A tryptophan sits in an exposed loop of this target, an S-layer homology domain-containing protein from Kocuria palustris. Small residues follow it along the loop, while neighbouring loops and helices add a mix of arginines and hydrophobic side chains. The binder is an antibody Fv, made of a heavy-chain and a light-chain variable domain.

Target sequence: GWSDGTFRPNENIHRDAMAAVAYRMAGSPAYTPPRVSPYRDVAPGSQFYKEITWARSQGLLTGWADGTFRPTADIDRNATAALLYRMSGSPAYTA

Starting antibody: VH: QVQLKESGPGLVAPSQSLSITCTVSGFSLTSRGVHWVRQPPGKGLEWLGIIFGDGFKSYDSALMSRLSISKDNSKSQVFLKMNSLQSTDTAMYYCASSDSPGYQYLQYWGQGTLVTVSA VL: DVLMTQTPLSLPVSLGDQASISCRSSQILGLFDGESELEWYLQKPGQSPKLLIYKVSNRFSGVPDRFSGSGSGTDFTLKISGVEAEDLGVYYCFQSSQLPLTFGGGTQLEIK

Folding the sequences together gives this model.
């Protein structure tokens, strides 16, 4: 499972799923998502809403200037690596 | 030709509310977003928020508890409201928009309206 | 939120000099699509800001070719080759990659 920390480097993943992965890697910290969504395409109560808004609060996955998160867009290998690097080196994340 | 014009109260007392109207022409408010930007005297530009064509809104994080943006599409008017004014809210207030619905770079600007918060 | 840091705050030049203004973002711009949404504006005294550069390096219509933008990731530069008197004013970088949108603190270009 995810507890082994592995990720397949050549496989694309949806951005919403990547937020869930990042949340679990961080240890599923206690977090209360905002009542009003910061994204026009991610409603409160949608799958991964907590994880998406948590990832935003950590600066790990952020949206576009049109107000979208694009939850079903693929995140490519380079963006995945950059995200994982930020998670490993971030003071807020590692503390 | 795209034009935006701000109309505001000029002088407002502390703790009161600010209301500014941006009147637009040359585009439909349903097709493009309108941004609010302010500039305190002698200081830099500060982005305040946007209302999109479909009515979705986003605000500066530090000010969002005091800001409200709304619009009347049929009157081509966008409204900025800011509550609990302080002297540090004294600024030139601008509305701005892009040339197309897909971009948020600020091509068109109003002339601005000065709001002074003073007892 | 993305913090935009401009340097220098004040840039005195002689007419005809090259000027270089730096803008640094606290987060990578364009991480997911490779395309940074970074703009430069000029505000002359008593005027509204005017767009000069969009998407890092694209000159807006009517902007002279002495203005050039470059950069990627977190580091961006505006260069002005052969500064003219009409170029004087305050330059702002602006990230339009993600909400909330944010300006840099400004760089005042002024005559020595």
């Amino acid at each position: 499972g995810w507890s082994d920390g592995t990720f397949r480097p050549n496989e694309n993943i949806h951005r919403d799923a990547m937020a869930a992965v990042a949340y679990r890697m961080a240890g599923s910290p206690a977090y209360t998502p905002p009542r009003v969504s910061p994204y026009r395409d991610v409603a409160p109560g949608s799958q991964f809403y907590k994880e998406i808004t948590w990832a935003r609060s950590q600066g790990l996955l952020t949206g576009w200037a049109d107000g979208t998160f694009r939850p079903t867009a693929d995140i490519d290998r380079n963006a995945t690596a950059a995200l994982l690097y930020r998670m490993s080196g971030s003071p807020a994340y590692t503390a | 030709q795209v034009q935006l014009k701000e109309s505001g109260p000029g002088l407002v007392a502390p703790s009161q509310s600010l209301s500014i109207t941006c009147t637009v022409s040359g585009f439909s408010l349903t097709s493009r977003g309108v941004h609010w930007v302010r500039q305190p005297p002698g200081k830099g530009l500060e982005w305040l928020g946007i209302i999109f064509g479909d009515g979705f809104k986003s605000y500066d994080s530090a000010l969002m508890s005091r800001l409200s943006i709304s619009k009347d599409n049929s009157k081509s008017q966008v409204f900025l409201k800011m509550n609990s004014l302080q002297s540090t809210d004294t600024a030139m207030y601008y509305c701005a928009s892009s040339d197309s619905p897909g971009y948020q770079y600020l091509q068109y600007w109003g002339q601005g309206t000065l709001v002074t918060v003073s007892a | 939120d993305v913090l935009m840091t401009q340097t220098p705050l004040s840039l005195p030049v002689s007419l005809g000099d090259q000027a270089s203004i730096s803008c640094r973002s606290s987060q990578i711009l364009g991480l997911f699509d490779g395309e940074s949404e970074l703009e430069w504006y000029l505000q002359k005294p008593g005027q509204s800001p005017k767009l000069l550069i969009y998407k890092v390096s694209n000159r807006f219509s009517g902007v002279p070719d002495r203005f050039s933008g470059s950069g990627s990731g977190t580091d961006f530069t505006l260069k002005i080759s052969g500064v003219e008197a009409e170029d004087l004013g305050v330059y702002y970088c602006f990230q339009s990659s993600q909400l909330p949108l944010t300006f840099g603190g400004g760089t005042q270009l002024e005559i020595k």

Every structure and binding effect described here is computed, and none is measured. Residues are numbered sequentially along each chain, so the numbers may differ from standard antibody schemes. Each mutant is built on the best design so far, called the reference, and compared with it.

## Light-chain L99A

Light-chain Leu99, in CDR-L3, rests against the target's Ala65, right beside the loop tryptophan, Trp64. L99A cuts it back to a methyl group.

Under this edit, interaction with the target is predicted to be strongly disfavoured. The model no longer finds a convincing bound arrangement. Since the target's alanine is so short, the antibody probably has to supply the reach for this hydrophobic contact. Leu99 stays.

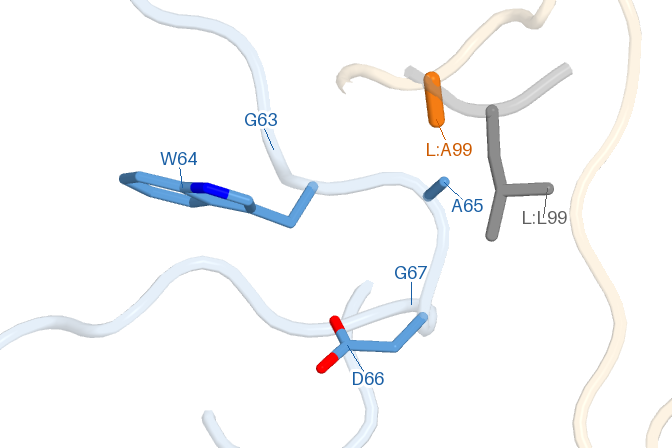
Light-chain L99A beside the target's Trp64, Ala65 and Asp66, with the old side chain in gray, the new one in orange and target residues in blue. Each close-up shows one of several predicted models, with close polar atoms joined by dashes; the description keeps to bonds found in a majority of the models.

## Heavy-chain F56Q

In CDR-H2, heavy-chain Phe56 lies against the target's Tyr39 and Arg40. F56Q replaces the ring with a flexible, polar amide.

Here the edit sharply lowers predicted binding. The mutant cannot be placed reliably on the target. An aromatic face suits both a tyrosine and the long side chain of an arginine, and glutamine likely offers too little flat surface. The reference is unchanged.

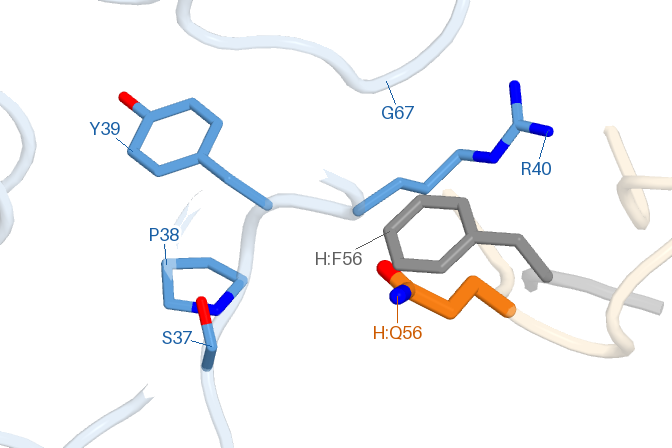
Heavy-chain F56Q near the target's Pro38, Tyr39 and Arg40.

## Light-chain F32K, S97K and L101F

Light-chain Phe32, in CDR-L1, nestles among the target's Arg15, Leu61, Trp64, Ile75 and Ala79. In CDR-L3, Ser97 makes a backbone-to-backbone hydrogen bond with the target's Ala65, which Leu101 only grazes. This mutant combines F32K, S97K and L101F.

The model classes the trio as affinity-reducing. It yields no trustworthy complex to inspect. Putting a lysine in a largely hydrophobic patch next to an arginine is a plausible cost, but the edits cannot be separated, and none is kept.

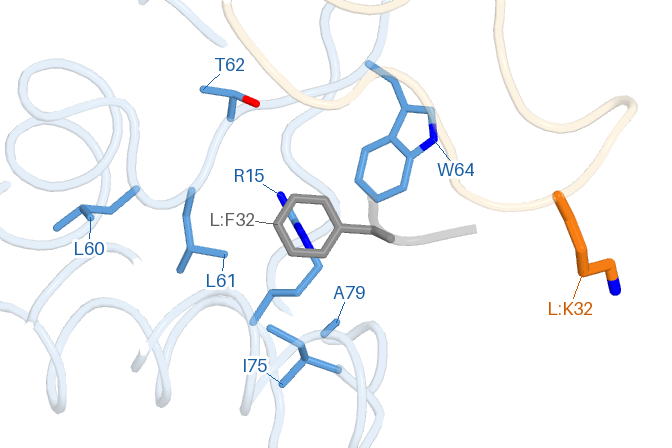
Light-chain F32K, overlaid on the reference pose, among the target's Arg15, Leu61, Trp64, Ile75 and Ala79.

## Heavy-chain F56M with light-chain L31I and S96T

F56M puts methionine in place of the heavy-chain ring that meets the target's Tyr39 and Arg40. Two conservative light-chain edits join it: L31I, where leucine skims the target's Ala79, Ala82 and Arg86, and S96T, where serine just reaches the target's Ala65.

Predicted binding with these edits worsens greatly. How the mutant would dock is unclear. Losing the ring fits the F56Q result, although both light-chain edits add branching near the backbone and could share the blame. All are dropped.

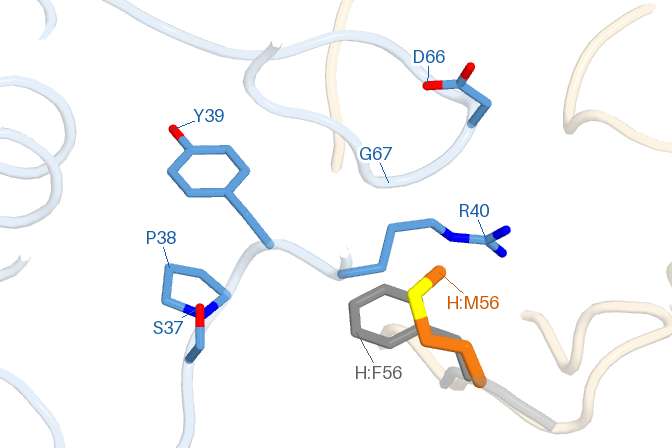
Heavy-chain F56M, overlaid on the reference pose, by the target's Pro38, Tyr39 and Arg40.

## Light-chain G34R

Light-chain Gly34, in CDR-L1, makes no lasting contact with the target. G34R gives it a long, positively charged side chain.

Per the model, G34R probably boosts affinity. The new arginine lies against the target's Trp64 and hydrogen-bonds to the backbone of Thr62 and Gly63. These contacts seem to outweigh its closeness to the like-charged Arg15 of the target.

The rest of the loop adjusts: light-chain Phe32 trades the target's Leu61 and Ala79 for Ala82, and light-chain Asp33 gives up a hydrogen bond to Trp64. This mutant becomes the reference.

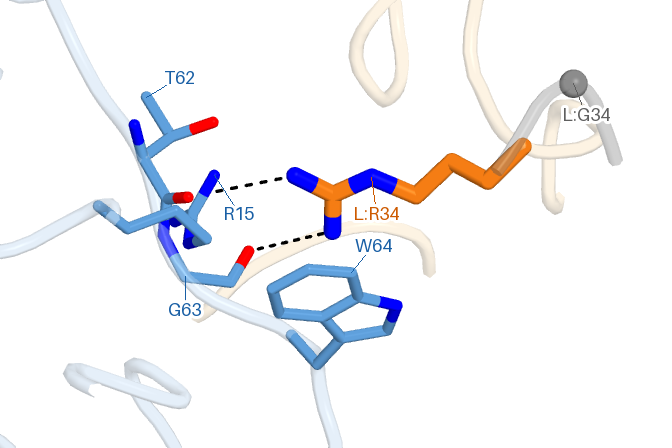
Light-chain G34R with the target's Arg15, Thr62, Gly63 and Trp64.

## Light-chain R34F

Light-chain Arg34 now touches both the target's Trp64 and the backbone before it. R34F substitutes an uncharged ring, removing the positive charge near the target's Arg15.

With phenylalanine here, the modelled interaction is heavily disfavoured. No dependable binding mode emerges. A phenyl ring cannot donate hydrogen bonds and is less able to bend around its neighbours. Since glycine was tolerated, awkward bulk may matter as well as the lost bonds. Arg34 stays.

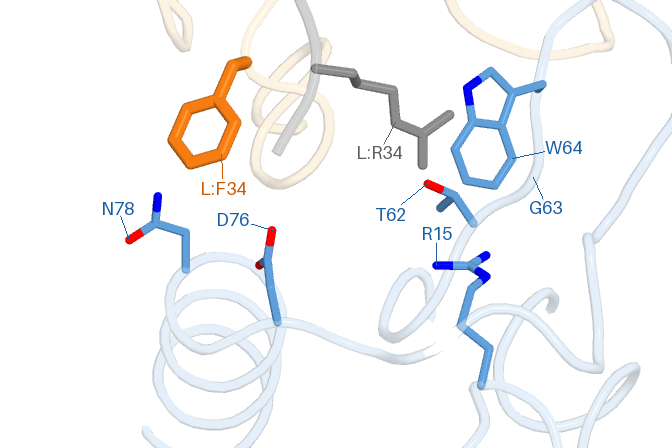
Light-chain R34F, overlaid on the reference pose, near the target's Arg15, Thr62, Gly63 and Trp64.

## Heavy-chain F52E

Heavy-chain Phe52, in CDR-H2, sits against the target's Arg40 and Asp66. F52E brings a negative charge to this oppositely charged pair.

Here the edit lowers computed binding. The glutamate only brushes Arg40, Ala65 and Asp66 and forms no salt bridge. It likely sacrifices the ring's packing while placing one acid near another.

Other contacts shuffle too, with heavy-chain Phe56 losing the target's Tyr39 and light-chain Arg34 losing its bond to the Thr62 backbone. The reference keeps Phe52.

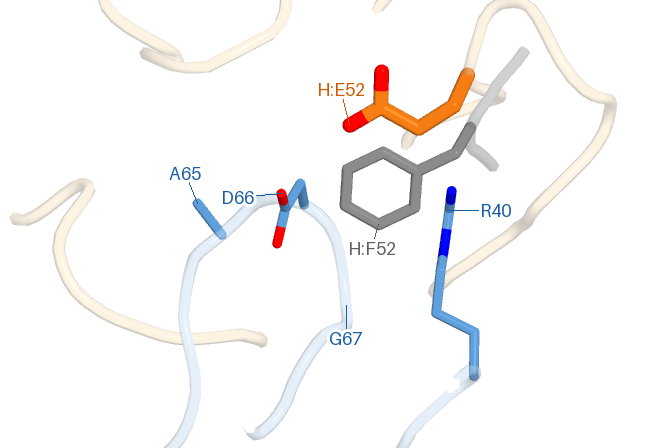
Heavy-chain F52E beside the target's Arg40, Ala65 and Asp66.

## Heavy-chain F56W

In the current reference, heavy-chain Phe56 covers the target's Pro38, Tyr39 and Arg40. F56W enlarges the ring to an indole.

This edit comes out as affinity-enhancing in the prediction. Tryptophan retains those partners and extends to the target's Gly67, while light-chain Phe32 regains the target's Ala79. Read alongside the glutamine and methionine mutants, this suggests a surface that rewards a broad aromatic face. F56W is carried forward.

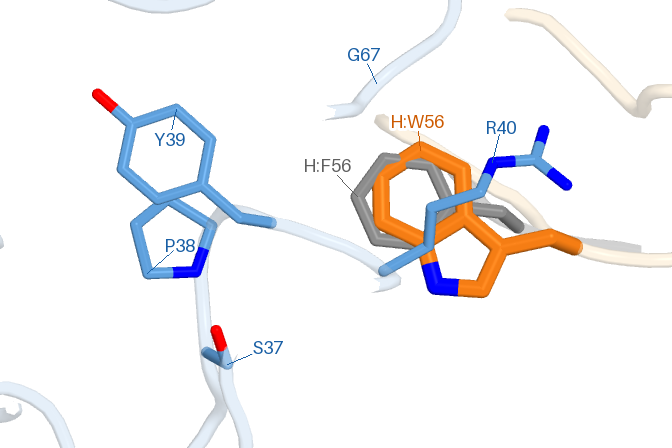
Heavy-chain F56W against the target's Pro38, Tyr39, Arg40 and Gly67.

## Light-chain D33R, S97R and L99N

Light-chain Asp33 now forms a salt bridge with the target's Arg15, and Ser97 has its backbone bond to the target's Ala65. Leu99 also leans on Ala65 and hydrogen-bonds through its backbone to the target's Arg56. The edits are D33R, S97R and L99N.

Binding with this set is expected to worsen severely. The complex is too uncertain for its contacts to be read. Reversing the charge opposite Arg15 and replacing a leucine that already proved sensitive are both plausible causes, and S97R may contribute. The reference stands.

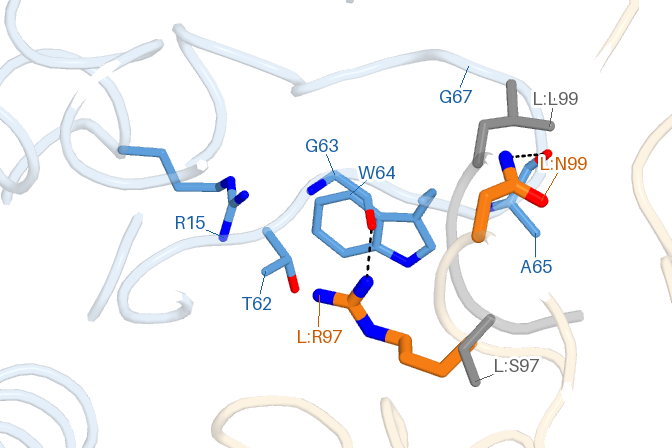
Light-chain S97R and L99N near the target's loop residues Thr62, Gly63, Trp64 and Ala65.

## Light-chain L31N

Light-chain Leu31 has by now settled against the target's Leu61 and Thr62. L31N exchanges it for a polar residue of similar size.

According to the model, L31N likely raises affinity. Asparagine still touches Leu61, and it adds hydrogen bonds to Thr62 and to the backbone of the target's Gly59 and Leu60. This stretch of loop apparently offers polar groups that an amide can satisfy and leucine cannot. The mutant is the new reference.

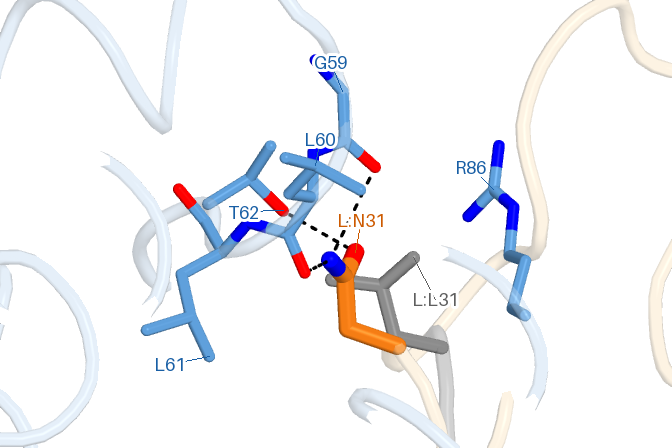
Light-chain L31N along the target's Gly59, Leu60, Leu61 and Thr62.

## Light-chain I28D

Light-chain Ile28, in CDR-L1, makes only glancing contact with the target's Arg86. I28D places an acid there.

Under I28D, the predicted interaction is essentially unaffected. The aspartate is just as marginal a neighbour of Arg86, so opposite charges alone do not guarantee a salt bridge. Light-chain Arg34 is no longer close to the target's Arg15, with no evident benefit. The edit is not adopted.

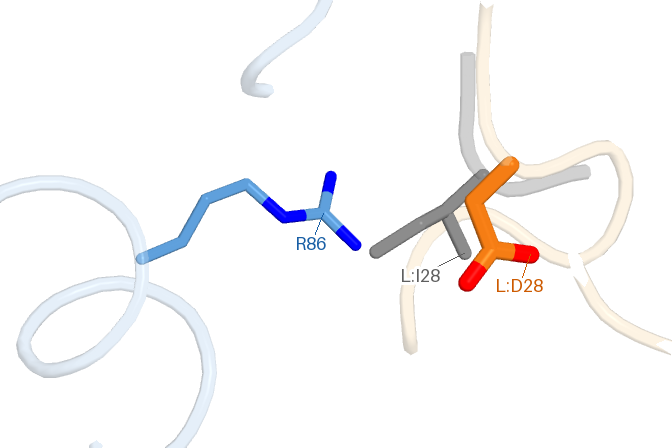
Light-chain I28D and the target's Arg86.

## Heavy-chain P101S

Heavy-chain Pro101, in CDR-H3, has no persistent partner on the target. P101S swaps its rigid ring for a small, polar side chain.

Here the edit keeps modelled binding about steady. Serine does not engage the target either, and any extra loop flexibility seems to matter little. The reference stays as it is.

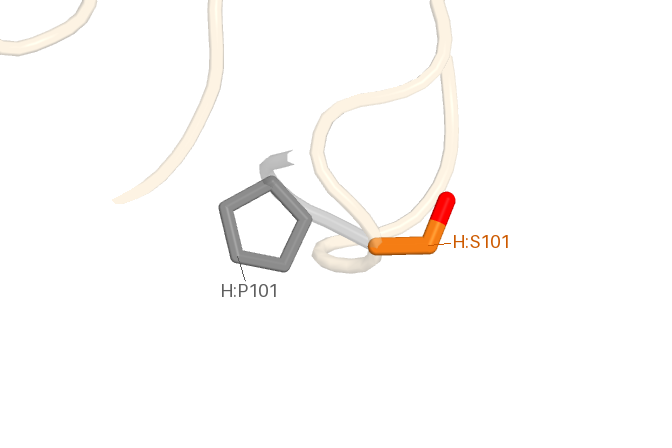
Heavy-chain P101S, with no target residue near enough to be drawn.

## Heavy-chain P101S with light-chain I28D and F32V

P101S and I28D return, this time with light-chain F32V. In the reference, Phe32 lies on the target's helical residues Ala79, Ala82 and Arg86.

The prediction marks this combination as affinity-enhancing. Valine contacts Ala79, Ala82 and Leu83, and light-chain Asp28 now forms a salt bridge with Arg86. Heavy-chain Ser101 still has no steady contact.

The smaller valine may fit the helix better and leave Arg86 free to meet the aspartate. The other two edits were neutral singly, but F32V is never tested alone, so the gain belongs to the group. All three enter the reference.

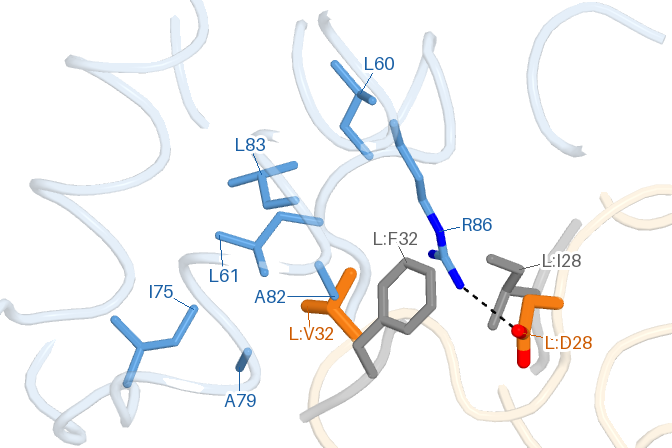
Light-chain F32V and I28D by the target's Ala79, Ala82, Leu83 and Arg86.

## Heavy-chain G102K

Heavy-chain Gly102, also in CDR-H3, makes no regular contact with the target. G102K adds a lysine.

Computed binding with G102K improves. The lysine finds no steady partner, and the changes appear in the other chain. Light-chain Asn31 gains packing and a hydrogen bond with the target's Thr62, and Val32 reaches the target's Leu61, while Arg34 loses its bond to the Thr62 backbone. The effect may be indirect, as the contacts do not explain it. The edit is kept.

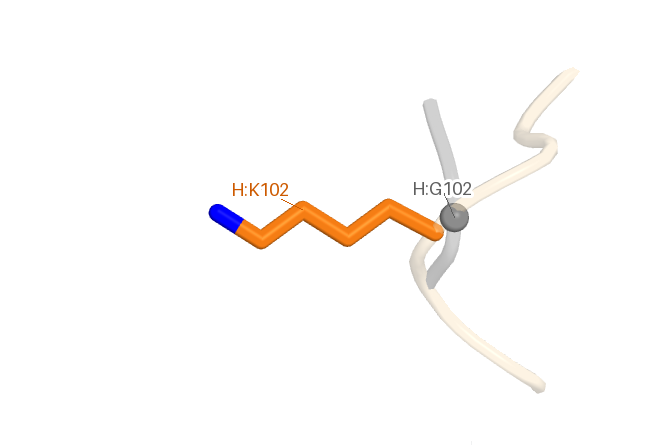
Heavy-chain G102K, with no target residue within drawing range.

## Light-chain D33A

Light-chain Asp33 still pairs with the target's Arg15. D33A removes its carboxylate.

Per the model, D33A probably lowers affinity. Alanine merely grazes the target's Trp64, and light-chain Asn31 loses its packing on the target's Thr62 and a backbone bond to Arg86. The salt bridge likely helps position CDR-L1 as a whole, which also fits the earlier mutant containing D33R. Asp33 stays.

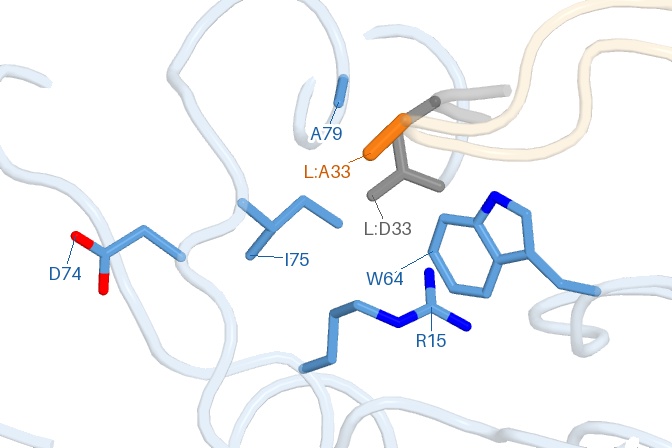
Light-chain D33A near the target's Arg15 and Trp64.

## What the target asks of a binder

The best design is the reference reached with G102K, and its predicted binding is far better than that of the starting antibody. It carries heavy-chain F56W, P101S and G102K, with light-chain I28D, L31N, F32V and G34R.

Final antibody: VH: QVQLKESGPGLVAPSQSLSITCTVSGFSLTSRGVHWVRQPPGKGLEWLGIIFGDGWKSYDSALMSRLSISKDNSKSQVFLKMNSLQSTDTAMYYCASSDSSKYQYLQYWGQGTLVTVSA VL: DVLMTQTPLSLPVSLGDQASISCRSSQDLGNVDRESELEWYLQKPGQSPKLLIYKVSNRFSGVPDRFSGSGSGTDFTLKISGVEAEDLGVYYCFQSSQLPLTFGGGTQLEIK

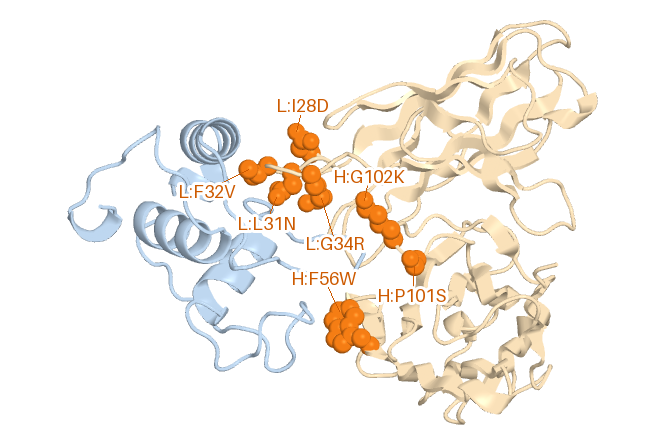
The whole final complex, with the target in pale blue, the antibody in pale orange and the side chains that differ from the start as orange spheres.

The predictions favour a binder that grips the target's loop from Gly59 to Gly67 with both hydrogen bonds and packing. That means an amide at light-chain 31 for the exposed backbone, arginine at light-chain 34 against Trp64, and leucine at light-chain 99 over Ala65. Light-chain Ser97 and Gln98 and heavy-chain Gln104 also contact this loop, though none is tested alone.

Around the target's Arg40, they favour aromatics, with phenylalanine at heavy-chain 52 and tryptophan at heavy-chain 56. Light-chain 32 appears to suit a hydrophobic side chain, with valine touching the target's Leu61, Ala79 and Leu83.

The predictions also favour an acid at light-chain 33, facing the target's Arg15. The final model has further salt bridges, both untested, from heavy-chain Asp54 to the target's Arg40 and from light-chain Asp1 to its Arg56. The bridge from light-chain Asp28 to Arg86 does not persist in that model and looks less dependable.

The edits to avoid, by these predictions, are those that replace the CDR-H2 rings with polar side chains, shorten light-chain Leu99, put a phenyl ring at light-chain 34 or remove the acid opposite the target's Arg15.